Biochemist: The target is an antibiotic biosynthesis monooxygenase from Pseudonocardiaceae: MAIYSIWESRFPAARAAEGRALTEAIWRDMPAFDGYLGHELLVDADDPGHLLVLSQWVSREHADASLRRYATHPNAQAANSLVSEPRRRIVADRVS

The starting binder is a nanobody, numbered sequentially along its chain: EVQLVESGGGLVQPGGSLTLSCAASGSIASDSIMAWYRQAPGKKRELVAGISRGGSTNYADSVKGRFTISRDNAKNSVYLQMNSLRAEDTAVYYCAVIELNRYLSFHWGQGTLVTVSS

Where does it sit?

Structural biologist: All structures and binding effects here are computed predictions, presumably reasonable but not measured. The target site spans helical residues, including L67, R68, A71 and Q77, loop residues T72, P86 and R87, and strand residues such as W7, R88 and R89. The nanobody's CDR3 supplies most contacts, helped by CDR1, CDR2 and the framework. Each round alters the best design so far, the template.

Biochemist: What does I33A do in the binder's CDR1?

Structural biologist: Predicted affinity falls sharply. I33 only grazes target R68 and T72, yet with alanine no reliable complex emerges. Such light contacts hardly explain this; perhaps isoleucine also supports the binding loops.

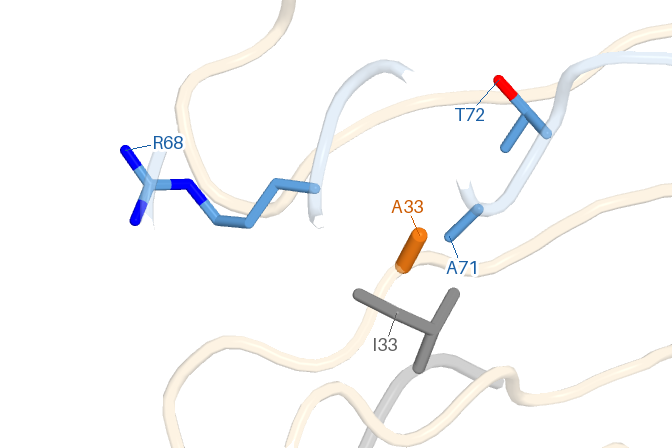
I33A beside target R68, A71 and T72, with the old side chain gray, the new one orange and target residues blue. Here and below, any dashes link polar atoms that lie close in one sampled model; only those that persist from model to model count as bonds in the text.

Biochemist: And N101G, in CDR3?

Structural biologist: It ranks better and becomes the template. Both residues merely brush target R89, so contacts offer no explanation. Glycine may let the loop turn with less strain.

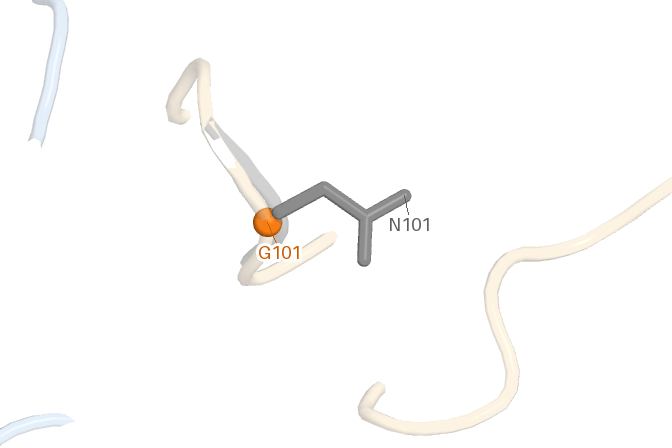
N101G, with no target residue near enough to draw.

Biochemist: What about N58Q/F106N?

Structural biologist: The pair is predicted to strengthen binding and is kept. In CDR2, the longer Q58 retains the hydrogen bond to target T72 and adds one to the backbone of R69. In CDR3, N106 trades phenylalanine's packing against target Q77 and N80 for a hydrogen bond to Q77, while binder W108 loses its contact there. Neither swap can take sole credit.

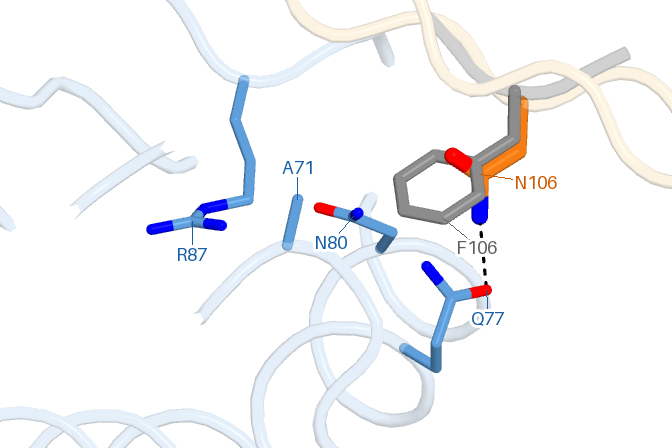
F106N with target A71, Q77, N80 and R87.

Biochemist: How does S32N fare?

Structural biologist: Predicted affinity rises, so it joins the template. Neither residue at this CDR1 position touches the target consistently, leaving the gain unexplained.

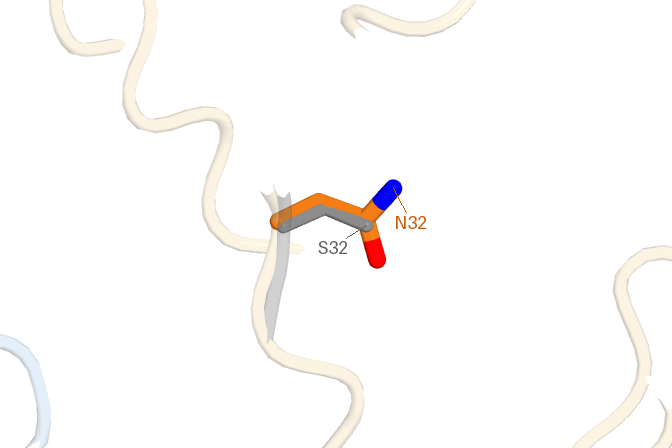
S32N, with no target residue within drawing range.

Biochemist: Next door, what about I33E?

Structural biologist: It ranks far worse. The template's I33 rests against target R68, and although glutamate could in principle pair with arginine, the variant has no dependable placement. Together with the alanine result, this suggests a need for nonpolar bulk.

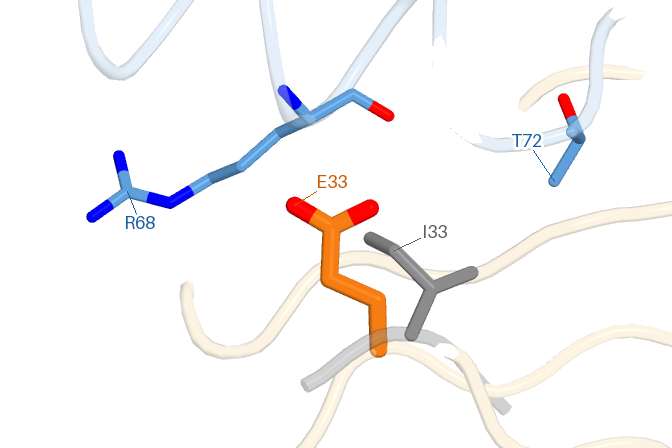
I33E laid onto the template's pose, with target R68 and T72.

Biochemist: And D31G/Y103D?

Structural biologist: That is predicted to be very damaging, with no convincing complex. It removes the CDR1 aspartate that forms a salt bridge with target R68, albeit near the like-charged D64, and the CDR3 ring that lies against target P86 and R88. Either loss, or both, could be responsible.

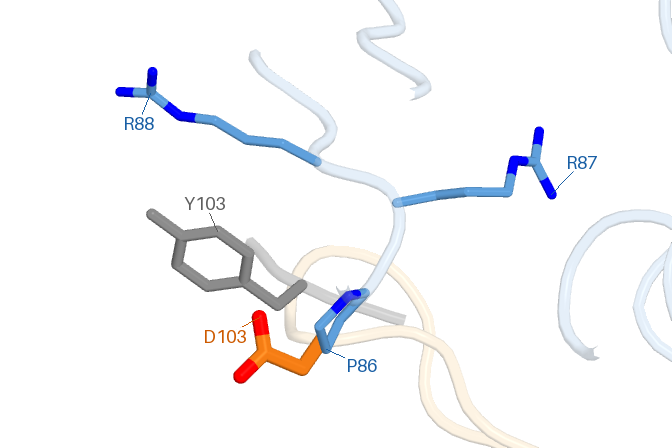
Y103D laid onto the template's pose, with target P86, R87 and R88.

Biochemist: What happens with R102N in CDR3?

Structural biologist: It is predicted to weaken binding. Asparagine removes a positive charge near target R88 and keeps the backbone-to-backbone hydrogen bond with R89, while binder Y37 gains contact with target Q77. Those changes look harmless, so the contacts don't account for the decline.

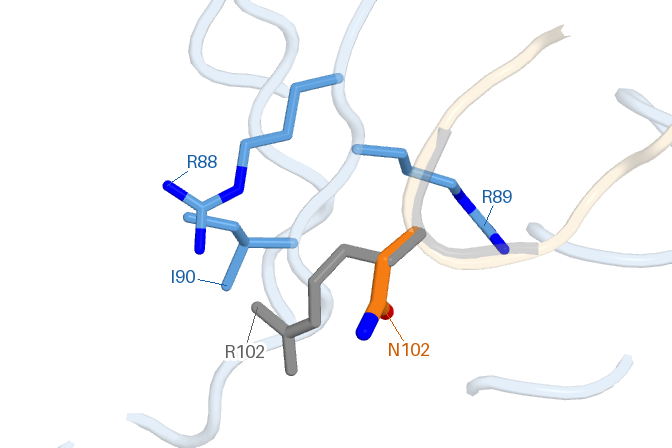
R102N near target R88, R89 and I90.

Biochemist: And the round with R102Q/Y103L?

Structural biologist: Predicted affinity falls steeply. Q102 keeps the backbone bond, but L103 touches only target R88, where tyrosine also covered P86. Binder Q58 loses its bond to target R69, although binder I33 and W108 gain contacts with target T72 and Q77, respectively. Losing the broad ring may matter, but that swap isn't isolated.

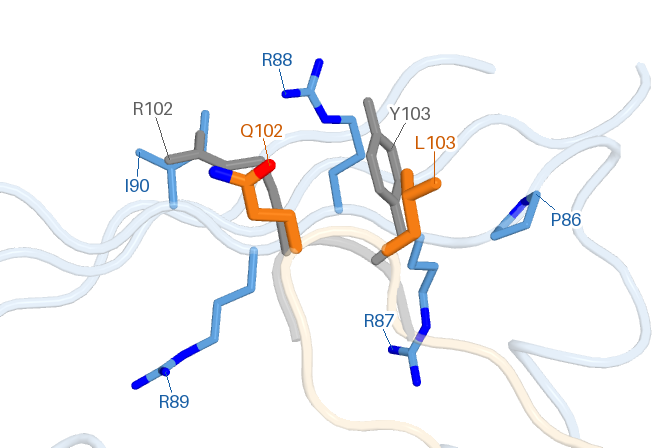
R102Q/Y103L with target P86, R87, R88, R89 and I90.

Biochemist: What does S105V do?

Structural biologist: It is predicted to be tolerated, ranking about level, so the template stays. Valine settles against target P86, which the CDR3 serine only skims, but the added packing brings no evident benefit.

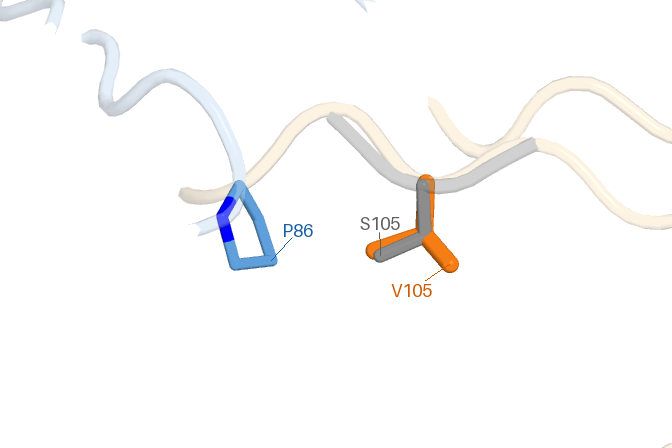
S105V beside target P86.

Biochemist: How about Q58D/S105R?

Structural biologist: Predicted affinity is essentially unchanged, and the pair isn't kept. R105 packs against target P86, while the shorter D58 gives up the hydrogen bonds to target R69 and T72. A gain and a loss may be cancelling.

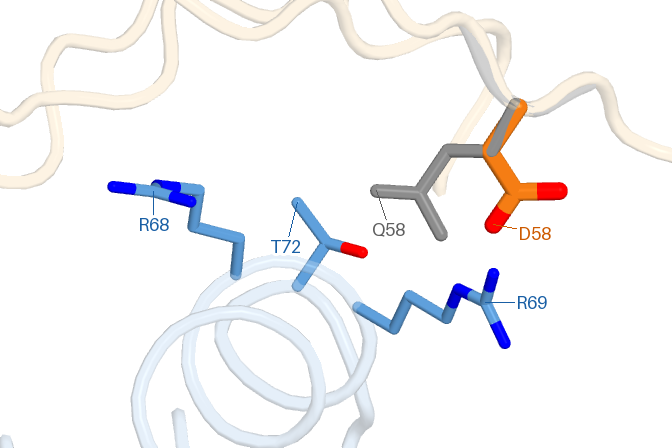
Q58D with target R68, R69 and T72.

Biochemist: What about I98S, in CDR3?

Structural biologist: It is predicted to diminish binding greatly. I98 lies against target A71 and T72, and with serine the nanobody finds no trustworthy pose. A small polar side chain probably cannot cover the methyl groups on that patch.

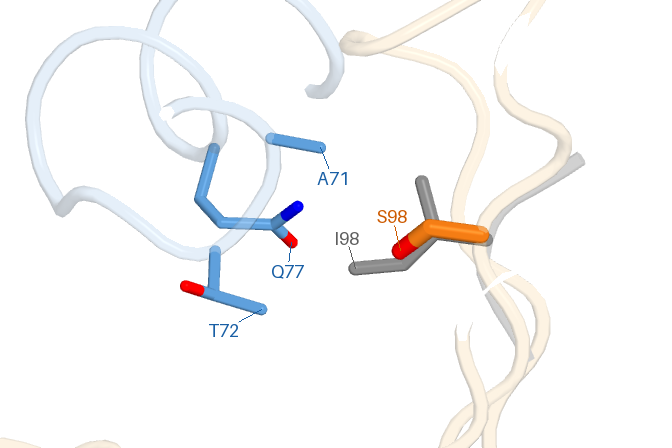
I98S laid onto the template's pose, with target A71, T72 and Q77.

Biochemist: And S105R alone?

Structural biologist: It is predicted to boost binding and is carried forward. Arginine makes fuller contact with target P86 than serine does, but so does valine, so that contact alone doesn't explain the gain. The result also suggests that Q58D carries a cost in the earlier pair.

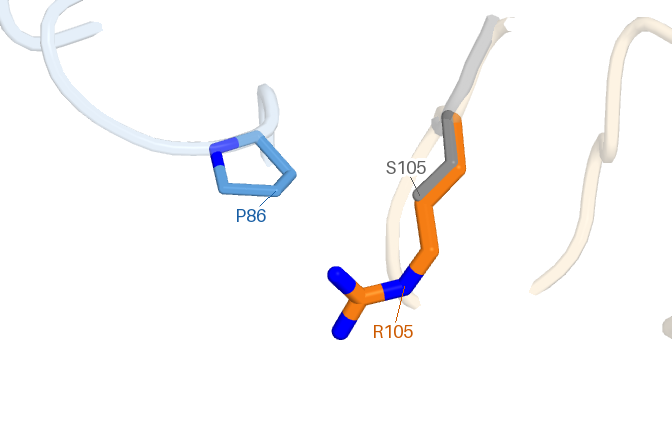
S105R beside target P86.

Biochemist: What follows from L100G?

Structural biologist: The design ranks far worse. This CDR3 leucine nestles against target L67 and R68, whereas glycine makes no lasting contact. The likely cost is lost hydrophobic packing, perhaps along with a looser loop.

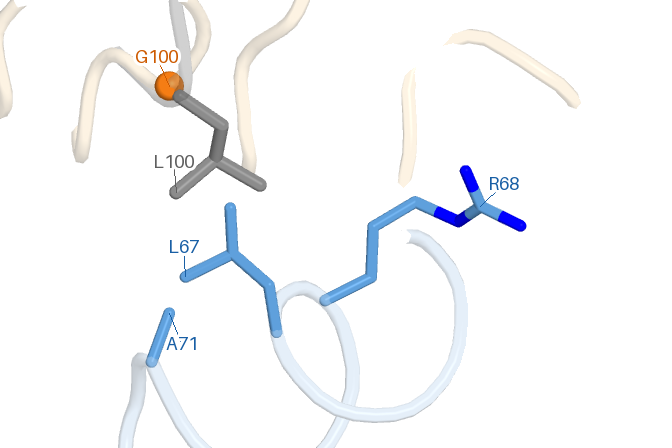
L100G with target L67, R68 and A71.

Biochemist: How does I98Y do?

Structural biologist: Predicted affinity falls a long way. Tyrosine keeps the contacts with target A71 and T72 and adds packing and a hydrogen bond at Q77, while binder L104 gains packing on target R87. The contacts don't explain the drop, though the ring may be awkward to accommodate.

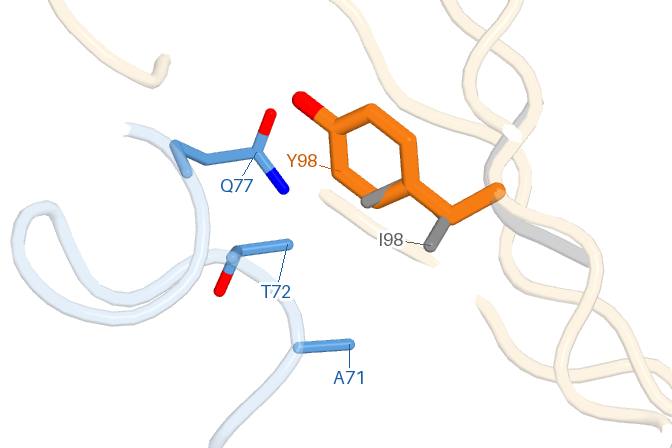
I98Y with target A71, T72 and Q77.

Biochemist: And I98W?

Structural biologist: It is predicted to be severely damaging. Tryptophan leaves target A71 and T72 for Q77. Binder W108 also meets Q77, and binder N106 loses its hydrogen bond there. Both aromatic swaps point to a limit on size.

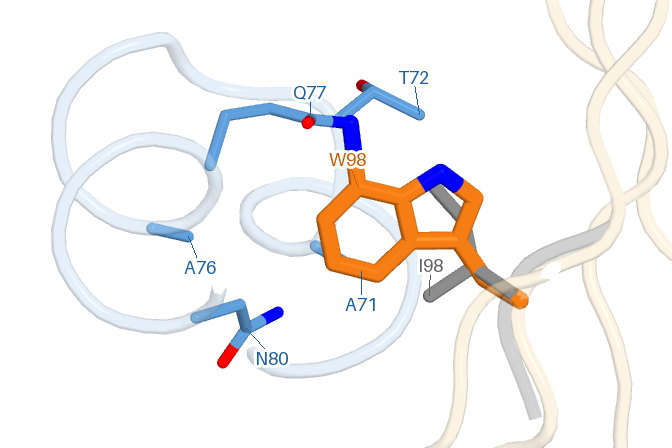
I98W with target A71, T72, A76, Q77 and N80.

Biochemist: What about I98L?

Structural biologist: It ranks about the same, so isoleucine stays. Leucine preserves the packing on target A71 and T72, and binder L100 and L104 add contacts with target A71 and R87, respectively. An aliphatic side chain of equal size seems sufficient.

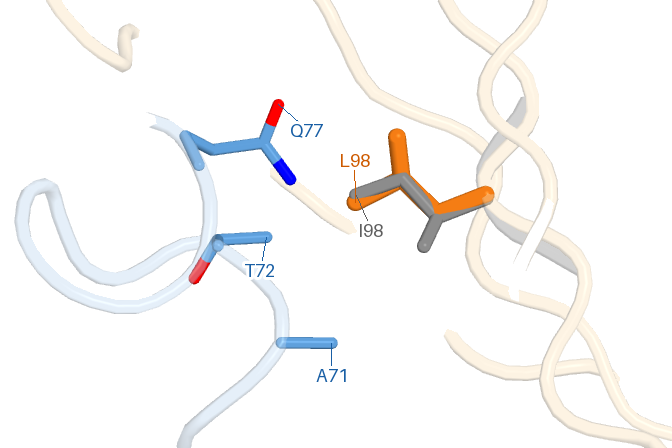
I98L with target A71, T72 and Q77.

Biochemist: What does R102E do?

Structural biologist: Predicted affinity holds steady, and the template is unchanged. Glutamate keeps the backbone bond to target R89, packs against R88 and replaces the like-charge pairing there with a salt bridge. Since that brings no gain and asparagine ranks worse, charge alone doesn't seem to govern this position.

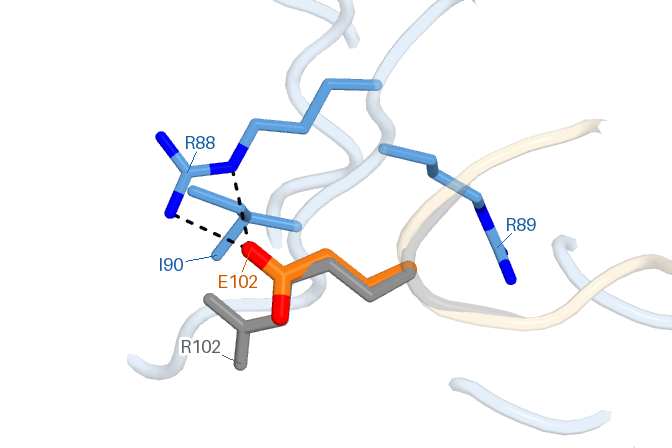
R102E near target R88, R89 and I90.

Biochemist: And I98V?

Structural biologist: It is predicted to weaken binding. Valine loses isoleucine's packing on target A71 and T72 and only just reaches A71 and Q77, although binder N106 gains contact with target N80. One carbon fewer apparently leaves the space underfilled.

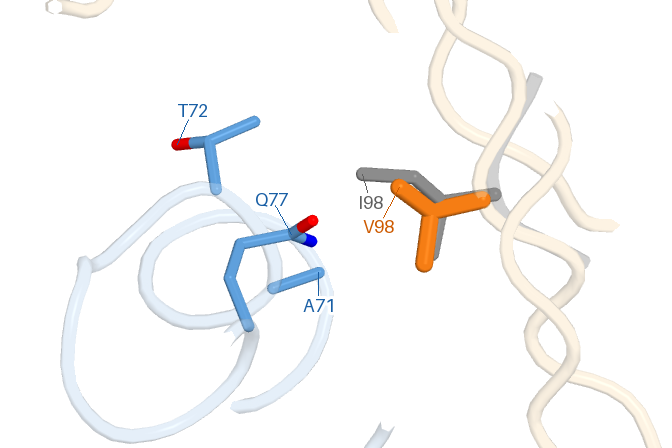
I98V with target A71, T72 and Q77.

Biochemist: Which design ranks best overall?

Structural biologist: The one carrying S32N/N58Q/N101G/S105R/F106N, which ranks far better than the start and has a confidently predicted interface: EVQLVESGGGLVQPGGSLTLSCAASGSIASDNIMAWYRQAPGKKRELVAGISRGGSTQYADSVKGRFTISRDNAKNSVYLQMNSLRAEDTAVYYCAVIELGRYLRNHWGQGTLVTVSS

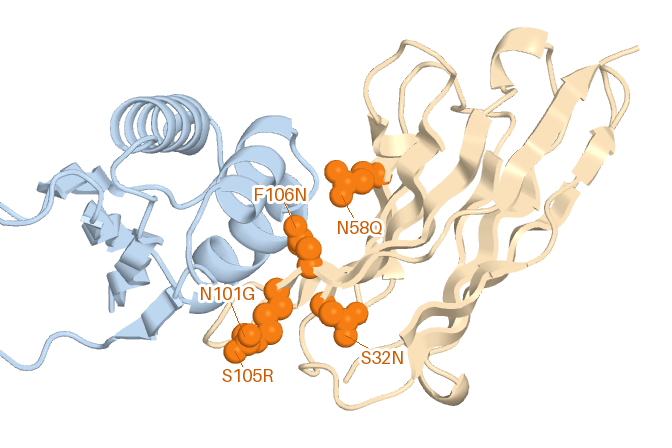
The whole final complex, with the target pale blue, the binder pale orange and side chains that differ from the start as orange spheres.

Biochemist: So what does this target want from a binder?

Structural biologist: Around the helical part of the site, the predictions favor well-fitted aliphatic side chains: binder I33 against target R68, L100 against L67 and R68, and isoleucine or leucine at 98 against A71 and T72. Polar contacts surround them, with binder D31 pairing with target R68, Q58 bonding to R69 and T72, and N106 to Q77. From the framework, Y37 bonds to the backbone of target T72, and L47 packs against that residue.

Along the target's strand and adjoining loop, binder R102 and L104 make backbone bonds to R89 and R87. Binder L104 also covers target W7, and Y103 covers P86 and R88. The predictions favor arginine or glutamate at binder position 102, along with R105, G101 and N32, for reasons the contacts leave unclear.

They argue against alanine or glutamate at 33, glycine at 100, asparagine at 102, and smaller or aromatic residues at 98. Replacing D31 or Y103 also looks risky, though that evidence comes only from paired swaps. An added contact, even a salt bridge, does not by itself mean higher predicted affinity.